Engineer: The target is the DcrB-related protein from Serratia fonticola: MYVINEGTLEMPENWQDETMNALIAQDNSGLNIVITRLTLPFATDREAFYQQTISQFRDNLKKYQENDYRVISLADEPAHLLDYRWQSPEGRIDQVAVMQIRGNQLITFTLSSSKGMSAGQKERMLAYILTFKPHAQDPITENQR

The starting minibinder is: MTDEERKEYYREYALELLKKYFGDDYTDEDVEELGRRLHEEMKNIDPEGLVKALRAMFEKKAQ

Predicted structure:
Amino acid sequence: MYVINEGTLEMPENWQDETMNALIAQDNSGLNIVITRLTLPFATDREAFYQQTISQFRDNLKKYQENDYRVISLADEPAHLLDYRWQSPEGRIDQVAVMQIRGNQLITFTLSSSKGMSAGQKERMLAYILTFKPHAQDPITENQR
Amino acid sequence: MTDEERKEYYREYALELLKKYFGDDYTDEDVEELGRRLHEEMKNIDPEGLVKALRAMFEKKAQ
Repeated sequence: MYVINEGTLEMPENWQDETMNALIAQDNSGLNIVITRLTLPFATDREAFYQQTISQFRDNLKKYQENDYRVISLADEPAHLLDYRWQSPEGRIDQVAVMQIRGNQLITFTLSSSKGMSAGQKERMLAYILTFKPHAQDPITENQR
Repeated sequence: MTDEERKEYYREYALELLKKYFGDDYTDEDVEELGRRLHEEMKNIDPEGLVKALRAMFEKKAQ
């Protein structure tokens, strides 16, 4: 049984779920939020995976420039916040990525703008991200039942 | 930016990454494959797409 917002359907075995959520501000701010999931390799050390992911951003995003890195609280658990800009094909882009491992997935909330982001915009949008309330089984593994 | 300019952008990006991790040990096919993956995985300017594309490249090169 595979669940989407609109209901359920049957799916074959061994299909990878590549679900992504993309929300775009309907004003002229240029703001958007994308939510992604990256499956951790089996038996992966959690803290090592955070650091490995952050290093990939720092080392491999073109013309990466970091403004801030912090560990914050998201749904009463630690999350890693990275505030940076880099050179995308759409131009220079400002992003704030909030990353949290839940179960066997790294969940990333990425706030972006191609028109820049003020400190106030970042603070306001972060406040919305921080309202995240996981289902009662998170960060508990889905496979326990 | 045009679709052709975007493809060239990701092709050059792929080349830089392949040189970084493999020196001269990569083929034109490697460049085309990684470029295509980056274009697909980062279409929403999603930095996690970079991690996914690199994981796939390392797995393929290990075959």

All structures and binding effects here are computed predictions, not laboratory measurements.

The first step is Y9M, in the binder's first helix. Y9 rests against the target's K62, S88 and P89 and hydrogen-bonds to its Q87 backbone. The edit would impair predicted recognition. True?

Analyst: True, and the variant's placement on the target becomes uncertain. Methionine lacks the ring and hydroxyl that probably help anchor this helix to the target's loops. The starting design remains the parent sequence.

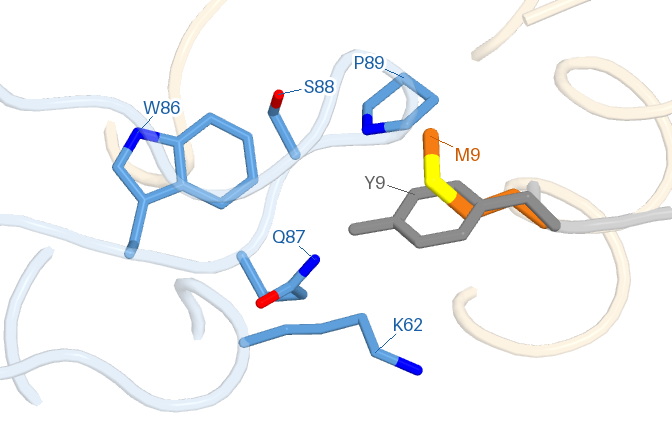
Y9M laid onto the parent's pose near target K62, Q87 and P89, with the old side chain gray, the new one orange and target residues blue. Here and below, any dashes link polar atoms that lie close in one sampled model; the text counts only contacts that most of the models share.

Engineer: Binder loop residue I45 touches target W86, S88, P89, E90 and I93, and its backbone hydrogen-bonds to Q95. Which way, if any, would I45G move predicted binding?

Analyst: Upward. The side-chain contacts vanish, but the backbone bond survives. Glycine may relieve crowding or let the loop turn more easily. I45G joins the parent sequence.

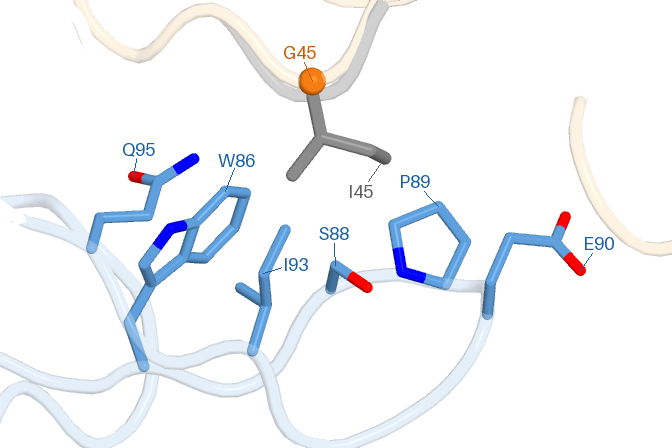
I45G beside target W86, P89, I93 and Q95.

Engineer: In the binder's third helix, P47 touches target F57 and L61, while E48 touches L38 and hydrogen-bonds to T36 and T108. Is P47T with E48R predicted to bind worse than the parent sequence?

Analyst: Yes, worse, so neither stays. T47 adds contact with target W86 and a hydrogen bond to Y84, while R48 trades its bonds for one to the R37 backbone. Losing proline's rigidity or crowding in a long, charged arginine could be responsible.

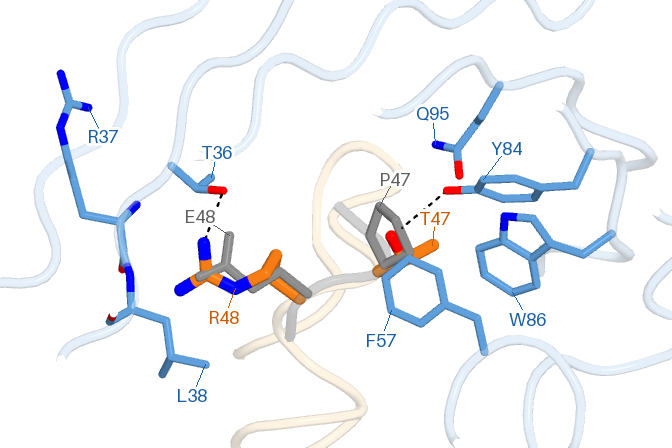
P47T and E48R near target T36, R37, F57 and Y84.

Engineer: Binder Y13 lies against target K62 and hydrogen-bonds to the N60 backbone, and binder M42 touches W86. What's the predicted effect of Y13V with M42Q?

Analyst: Negative, and strongly so, with no reliable docking arrangement. Valine cannot supply tyrosine's hydrogen bond, and glutamine is a more polar neighbor for tryptophan. Either could matter, and both are dropped.

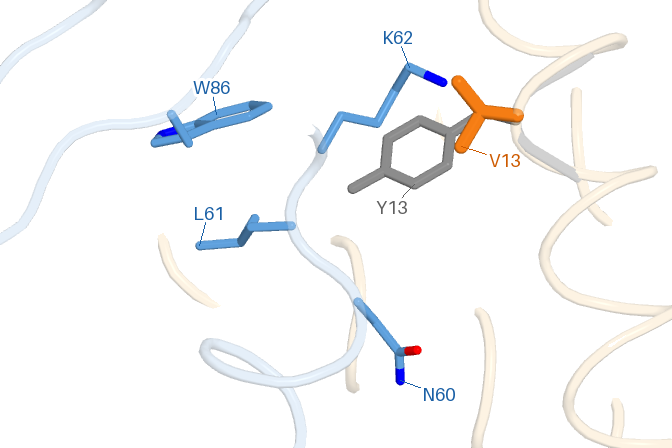
Y13V laid onto the parent's pose near target N60 and K62.

Engineer: Binder loop residue D46 touches target T36, and L54, in the third helix, touches N60. D46F with L54I would weaken modelled recognition. True?

Analyst: True, although F46 adds contact with target M20 and V34, and I54 with Q56. The contacts don't explain the decline, and the pair is discarded.

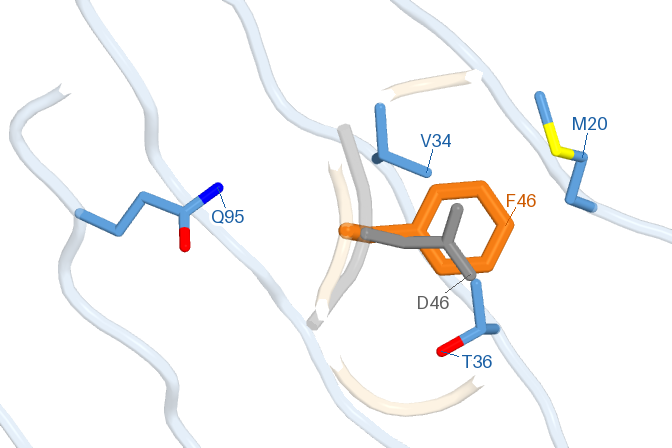
D46F near target M20, V34 and T36.

Engineer: What about E48S alone, replacing the glutamate that bonds to target T36 and T108? In what direction would predicted binding move?

Analyst: It stays about level. Serine keeps only the T36 bond, suggesting that glutamate's other contacts bring little net benefit. The parent sequence keeps E48.

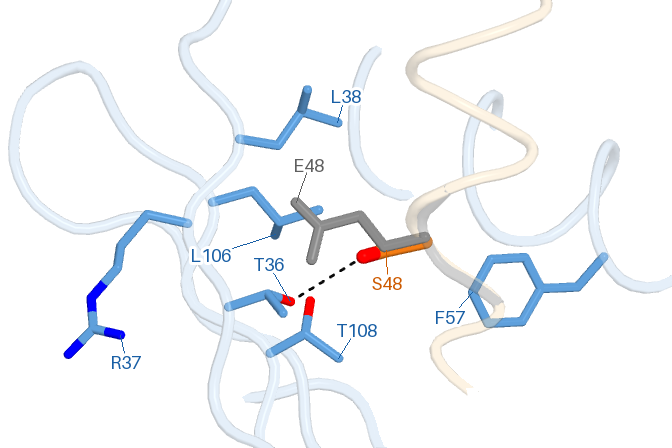
E48S near target T36, L38 and T108.

Engineer: Y21, in the binder's first helix, both leans on and hydrogen-bonds to target N60. Is Y21Q expected to bind worse?

Analyst: Yes, so Y21 stays. Glutamine only grazes N60. It can hydrogen-bond in principle, but apparently lacks the reach and flat surface that tyrosine offers here.

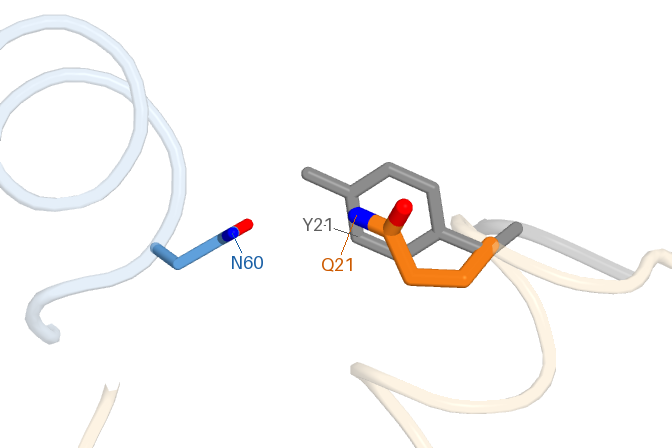
Y21Q beside target N60.

Engineer: Earlier in that helix, R6 forms a salt bridge with target E90, and Y10 touches P89. What's the computed effect of R6Y with Y10M?

Analyst: Negative, and both are dropped. Each new residue touches P89, but the salt bridge is gone. That loss is a plausible cause, as is removing Y10's ring from the proline.

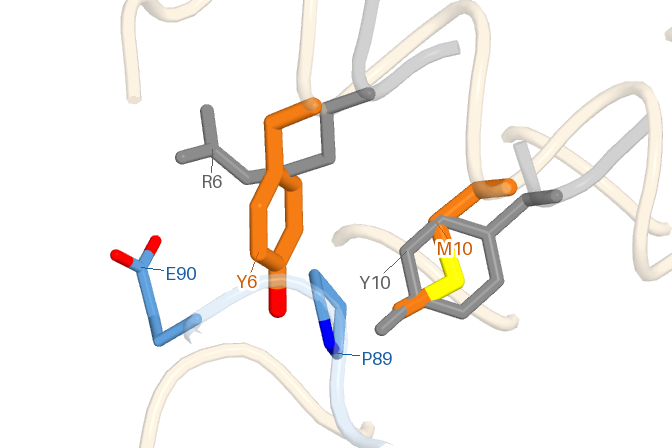
R6Y and Y10M beside target P89 and E90.

Engineer: The next step is E48M, again giving up the bonds to target T36 and T108. Predicted recognition would suffer. True?

Analyst: Not true; it improves greatly. Methionine keeps touching target L38 and T108 and reaches T53, F57 and L106, in a largely hydrophobic pocket between a helix and the strands. A flexible, uncharged chain probably fills it without the cost of burying a carboxylate. E48M is carried forward.

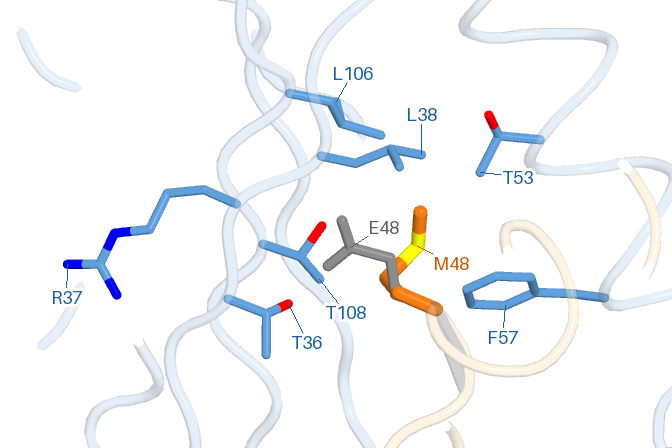
E48M among target L38, T53, F57, L106 and T108.

Engineer: D3, in the binder's first helix, has no lasting contact with the target. Would D3E shift predicted binding?

Analyst: Not appreciably. Glutamate keeps the charge and also makes no consistent contact, which likely explains the indifference. The parent sequence is unchanged.

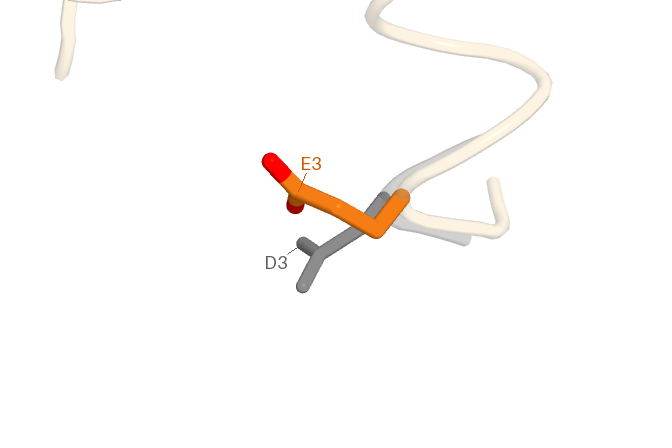
D3E, with no target residue close enough to draw.

Engineer: Binder K20 hydrogen-bonds to target N60 and the D59 backbone, while binder L50 touches N60 and L61. Is K20R with L50I worse in the predictions?

Analyst: No, it's comparable. Arginine preserves those bonds, and isoleucine retains N60 but loses L61. Both edits conserve the side chain's character, which may be why they are tolerated. Neither is adopted.

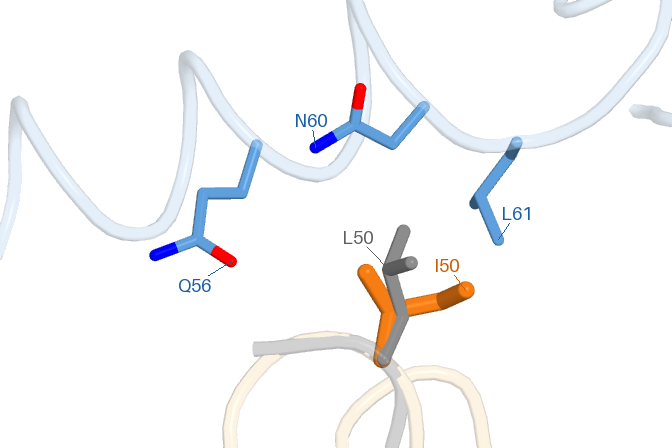
L50I near target Q56, N60 and L61.

Engineer: Now L50Y, at that same leucine, comes with K52Y. Binder K52 touches target L38 and forms a salt bridge with E18. What's the predicted effect?

Analyst: Negative, severely. The binder has no dependable placement, and both edits are rejected. Tyrosine may be too bulky at 50 and cannot form a salt bridge at 52, but their effects can't be separated.

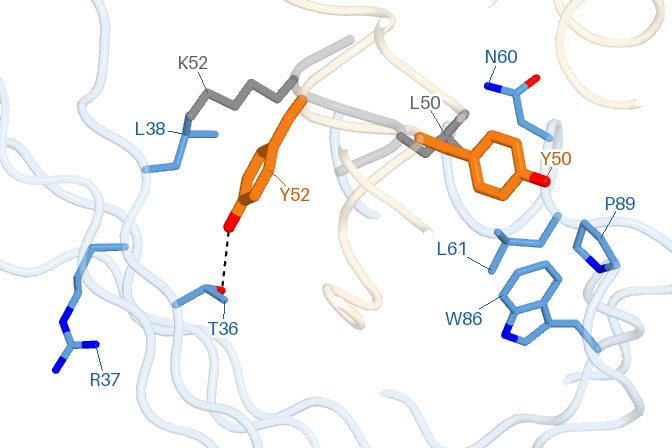
L50Y and K52Y near target L38, N60 and L61.

Engineer: L17, in the binder's first helix, sits against target N60. L17H would impair predicted recognition. True?

Analyst: True, by a wide margin, so L17 stays. Histidine still touches N60, but binder E16 loses its salt bridge to target K62. A polar ring may fit poorly here and disturb how the helix sits.

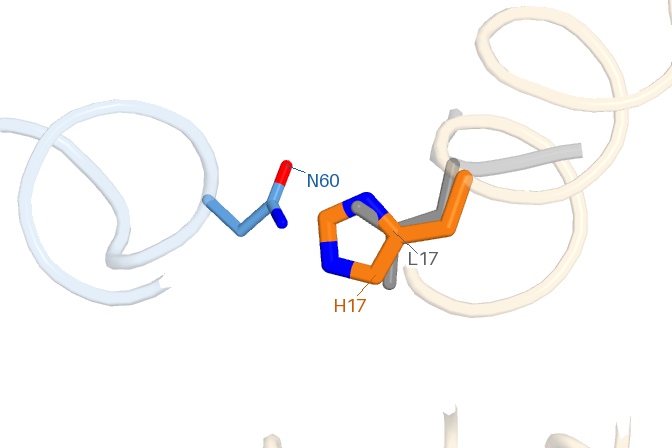
L17H beside target N60.

Engineer: Next are Y21H, at the tyrosine bonded to target N60, and M48W, at the methionine in the F57 pocket. Where does computed binding go?

Analyst: Sharply downward, and neither is kept. H21 holds the hydrogen bond but loses the packing. W48 additionally reaches target M99, while binder K20 loses its N60 bond and P47 leaves L61. An oversized tryptophan may displace the binder, though histidine could share the blame.

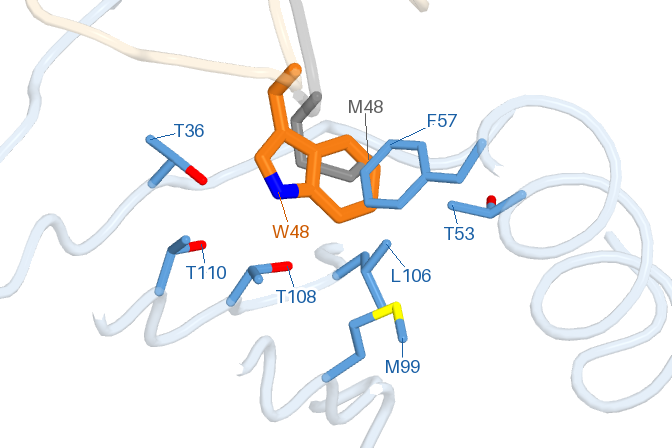
M48W among target T53, F57, M99 and L106.

Engineer: Binder D46 now only brushes target M20 and T36, and L54 touches N60. Is D46G with L54I predicted to be worse than the parent sequence?

Analyst: No, it's better, and both are carried forward. G46 makes no persistent contact, and I54 adds target Q56. Binder P47 gains Y84 and W86, although Y9 and G45 lose their hydrogen bonds. A more flexible loop may reseat the third helix. L54I also appeared in a weaker variant with D46F, so position 46 may be decisive, but neither edit is isolated.

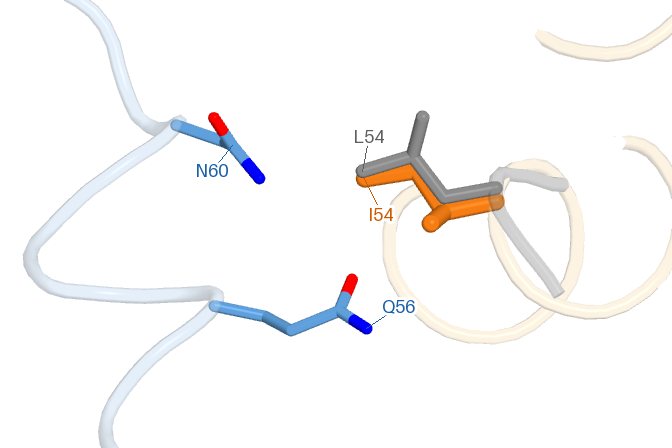
L54I beside target Q56 and N60.

Engineer: Binder L17 touches target N60, and M48 now touches L38, T53, F57 and T108. What's the predicted effect of L17M with M48L?

Analyst: Strongly negative, so both are dropped. M17 scarcely meets N60, and L48 lies against target T36, R37 and L38, away from F57. Branched leucine may be unable to enter the pocket, though the edit at 17 could also hurt.

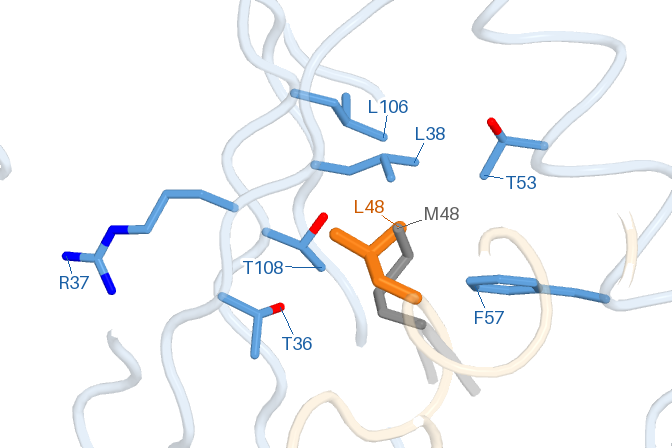
M48L near target T36, R37, L38 and F57.

Engineer: The binder's first residue, M1, makes only glancing contact with target P89. M1Y would reduce modelled recognition. True?

Analyst: True, substantially, so M1 stays. Tyrosine settles against P89, binder Y9 regains its bond to the Q87 backbone, and binder R55 loses contact with P41. These changes don't account for so large a decline.

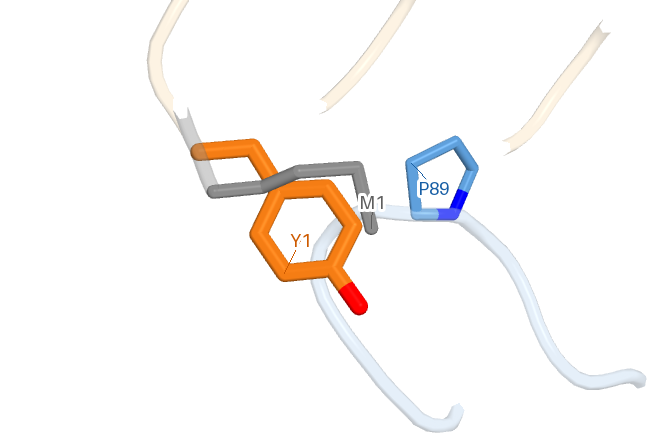
M1Y beside target P89.

Engineer: M48S replaces the methionine lying against target L38, T53, F57 and T108. Which way does predicted binding move?

Analyst: Downward, and M48 stays. Serine touches and hydrogen-bonds to T36 but leaves the pocket empty. Since serine roughly matched glutamate earlier, methionine's advantage probably comes from filling that space more than from removing a charge.

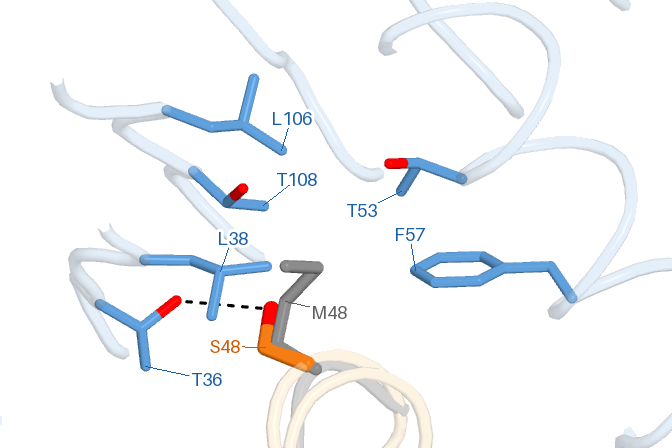
M48S near target T36, L38 and F57.

Engineer: R55, in the binder's third helix, hydrogen-bonds to the target's T39 backbone and touches P41. Is R55L expected to bind worse?

Analyst: No, they're comparable. Leucine meets target L38 and F49 instead, so hydrophobic contact may offset the lost bond. The parent sequence keeps R55.

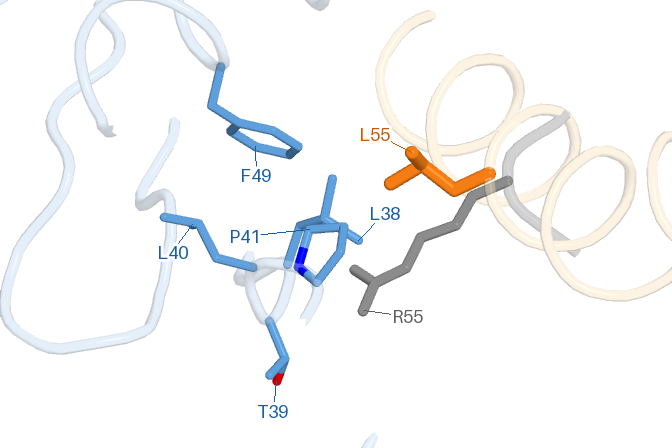
R55L near target L38, T39, P41 and F49.

Engineer: Which design comes out best overall?

Analyst: The one carrying I45G, D46G, E48M and L54I, which is predicted to bind far better than the start: MTDEERKEYYREYALELLKKYFGDDYTDEDVEELGRRLHEEMKNGGPMGLVKAIRAMFEKKAQ

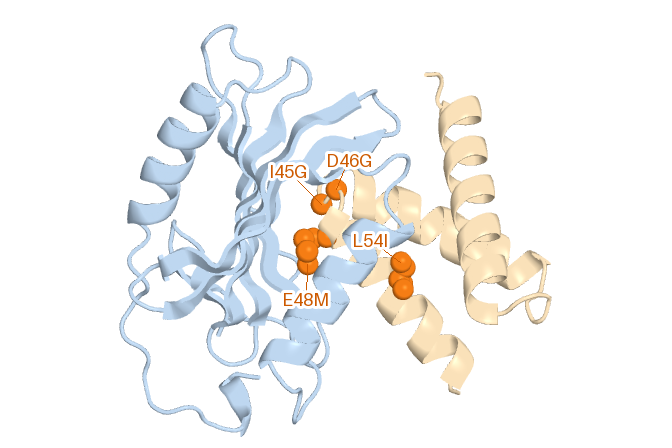
The final complex, with the target pale blue, the binder pale orange and side chains that differ from the start as orange spheres.

Engineer: What does this target want from a binder?

Analyst: Most clearly, the predictions favor a slender, flexible hydrophobic side chain at binder position 48, filling the pocket lined by target L38, T53, F57 and T108. Methionine does best among those tried. Just before it, they favor glycines at 45 and 46, with P47 against target F57, Y84 and W86, although G46 is supported only together with I54.

Around target N60, the favored binder has Y13 and Y21 for hydrogen bonds and packing, a basic residue at 20, leucine at 17, and branched aliphatic residues at 50 and 54. Y9 and Y10 cover target P89, while binder R6, E16 and K52 pair with target E90, K62 and E18. Several of these assignments rest on contacts or paired edits alone. Positions 3 and 55 tolerate the replacements tried.

The predictions argue against removing the tyrosines at 9 or 21, placing histidine at 17 or tyrosine at 1, and leaving the pocket at 48 unfilled. Large aromatics at 46, 48, 50 or 52 also look risky, though each came with another edit. Fit appears to matter more than added contact.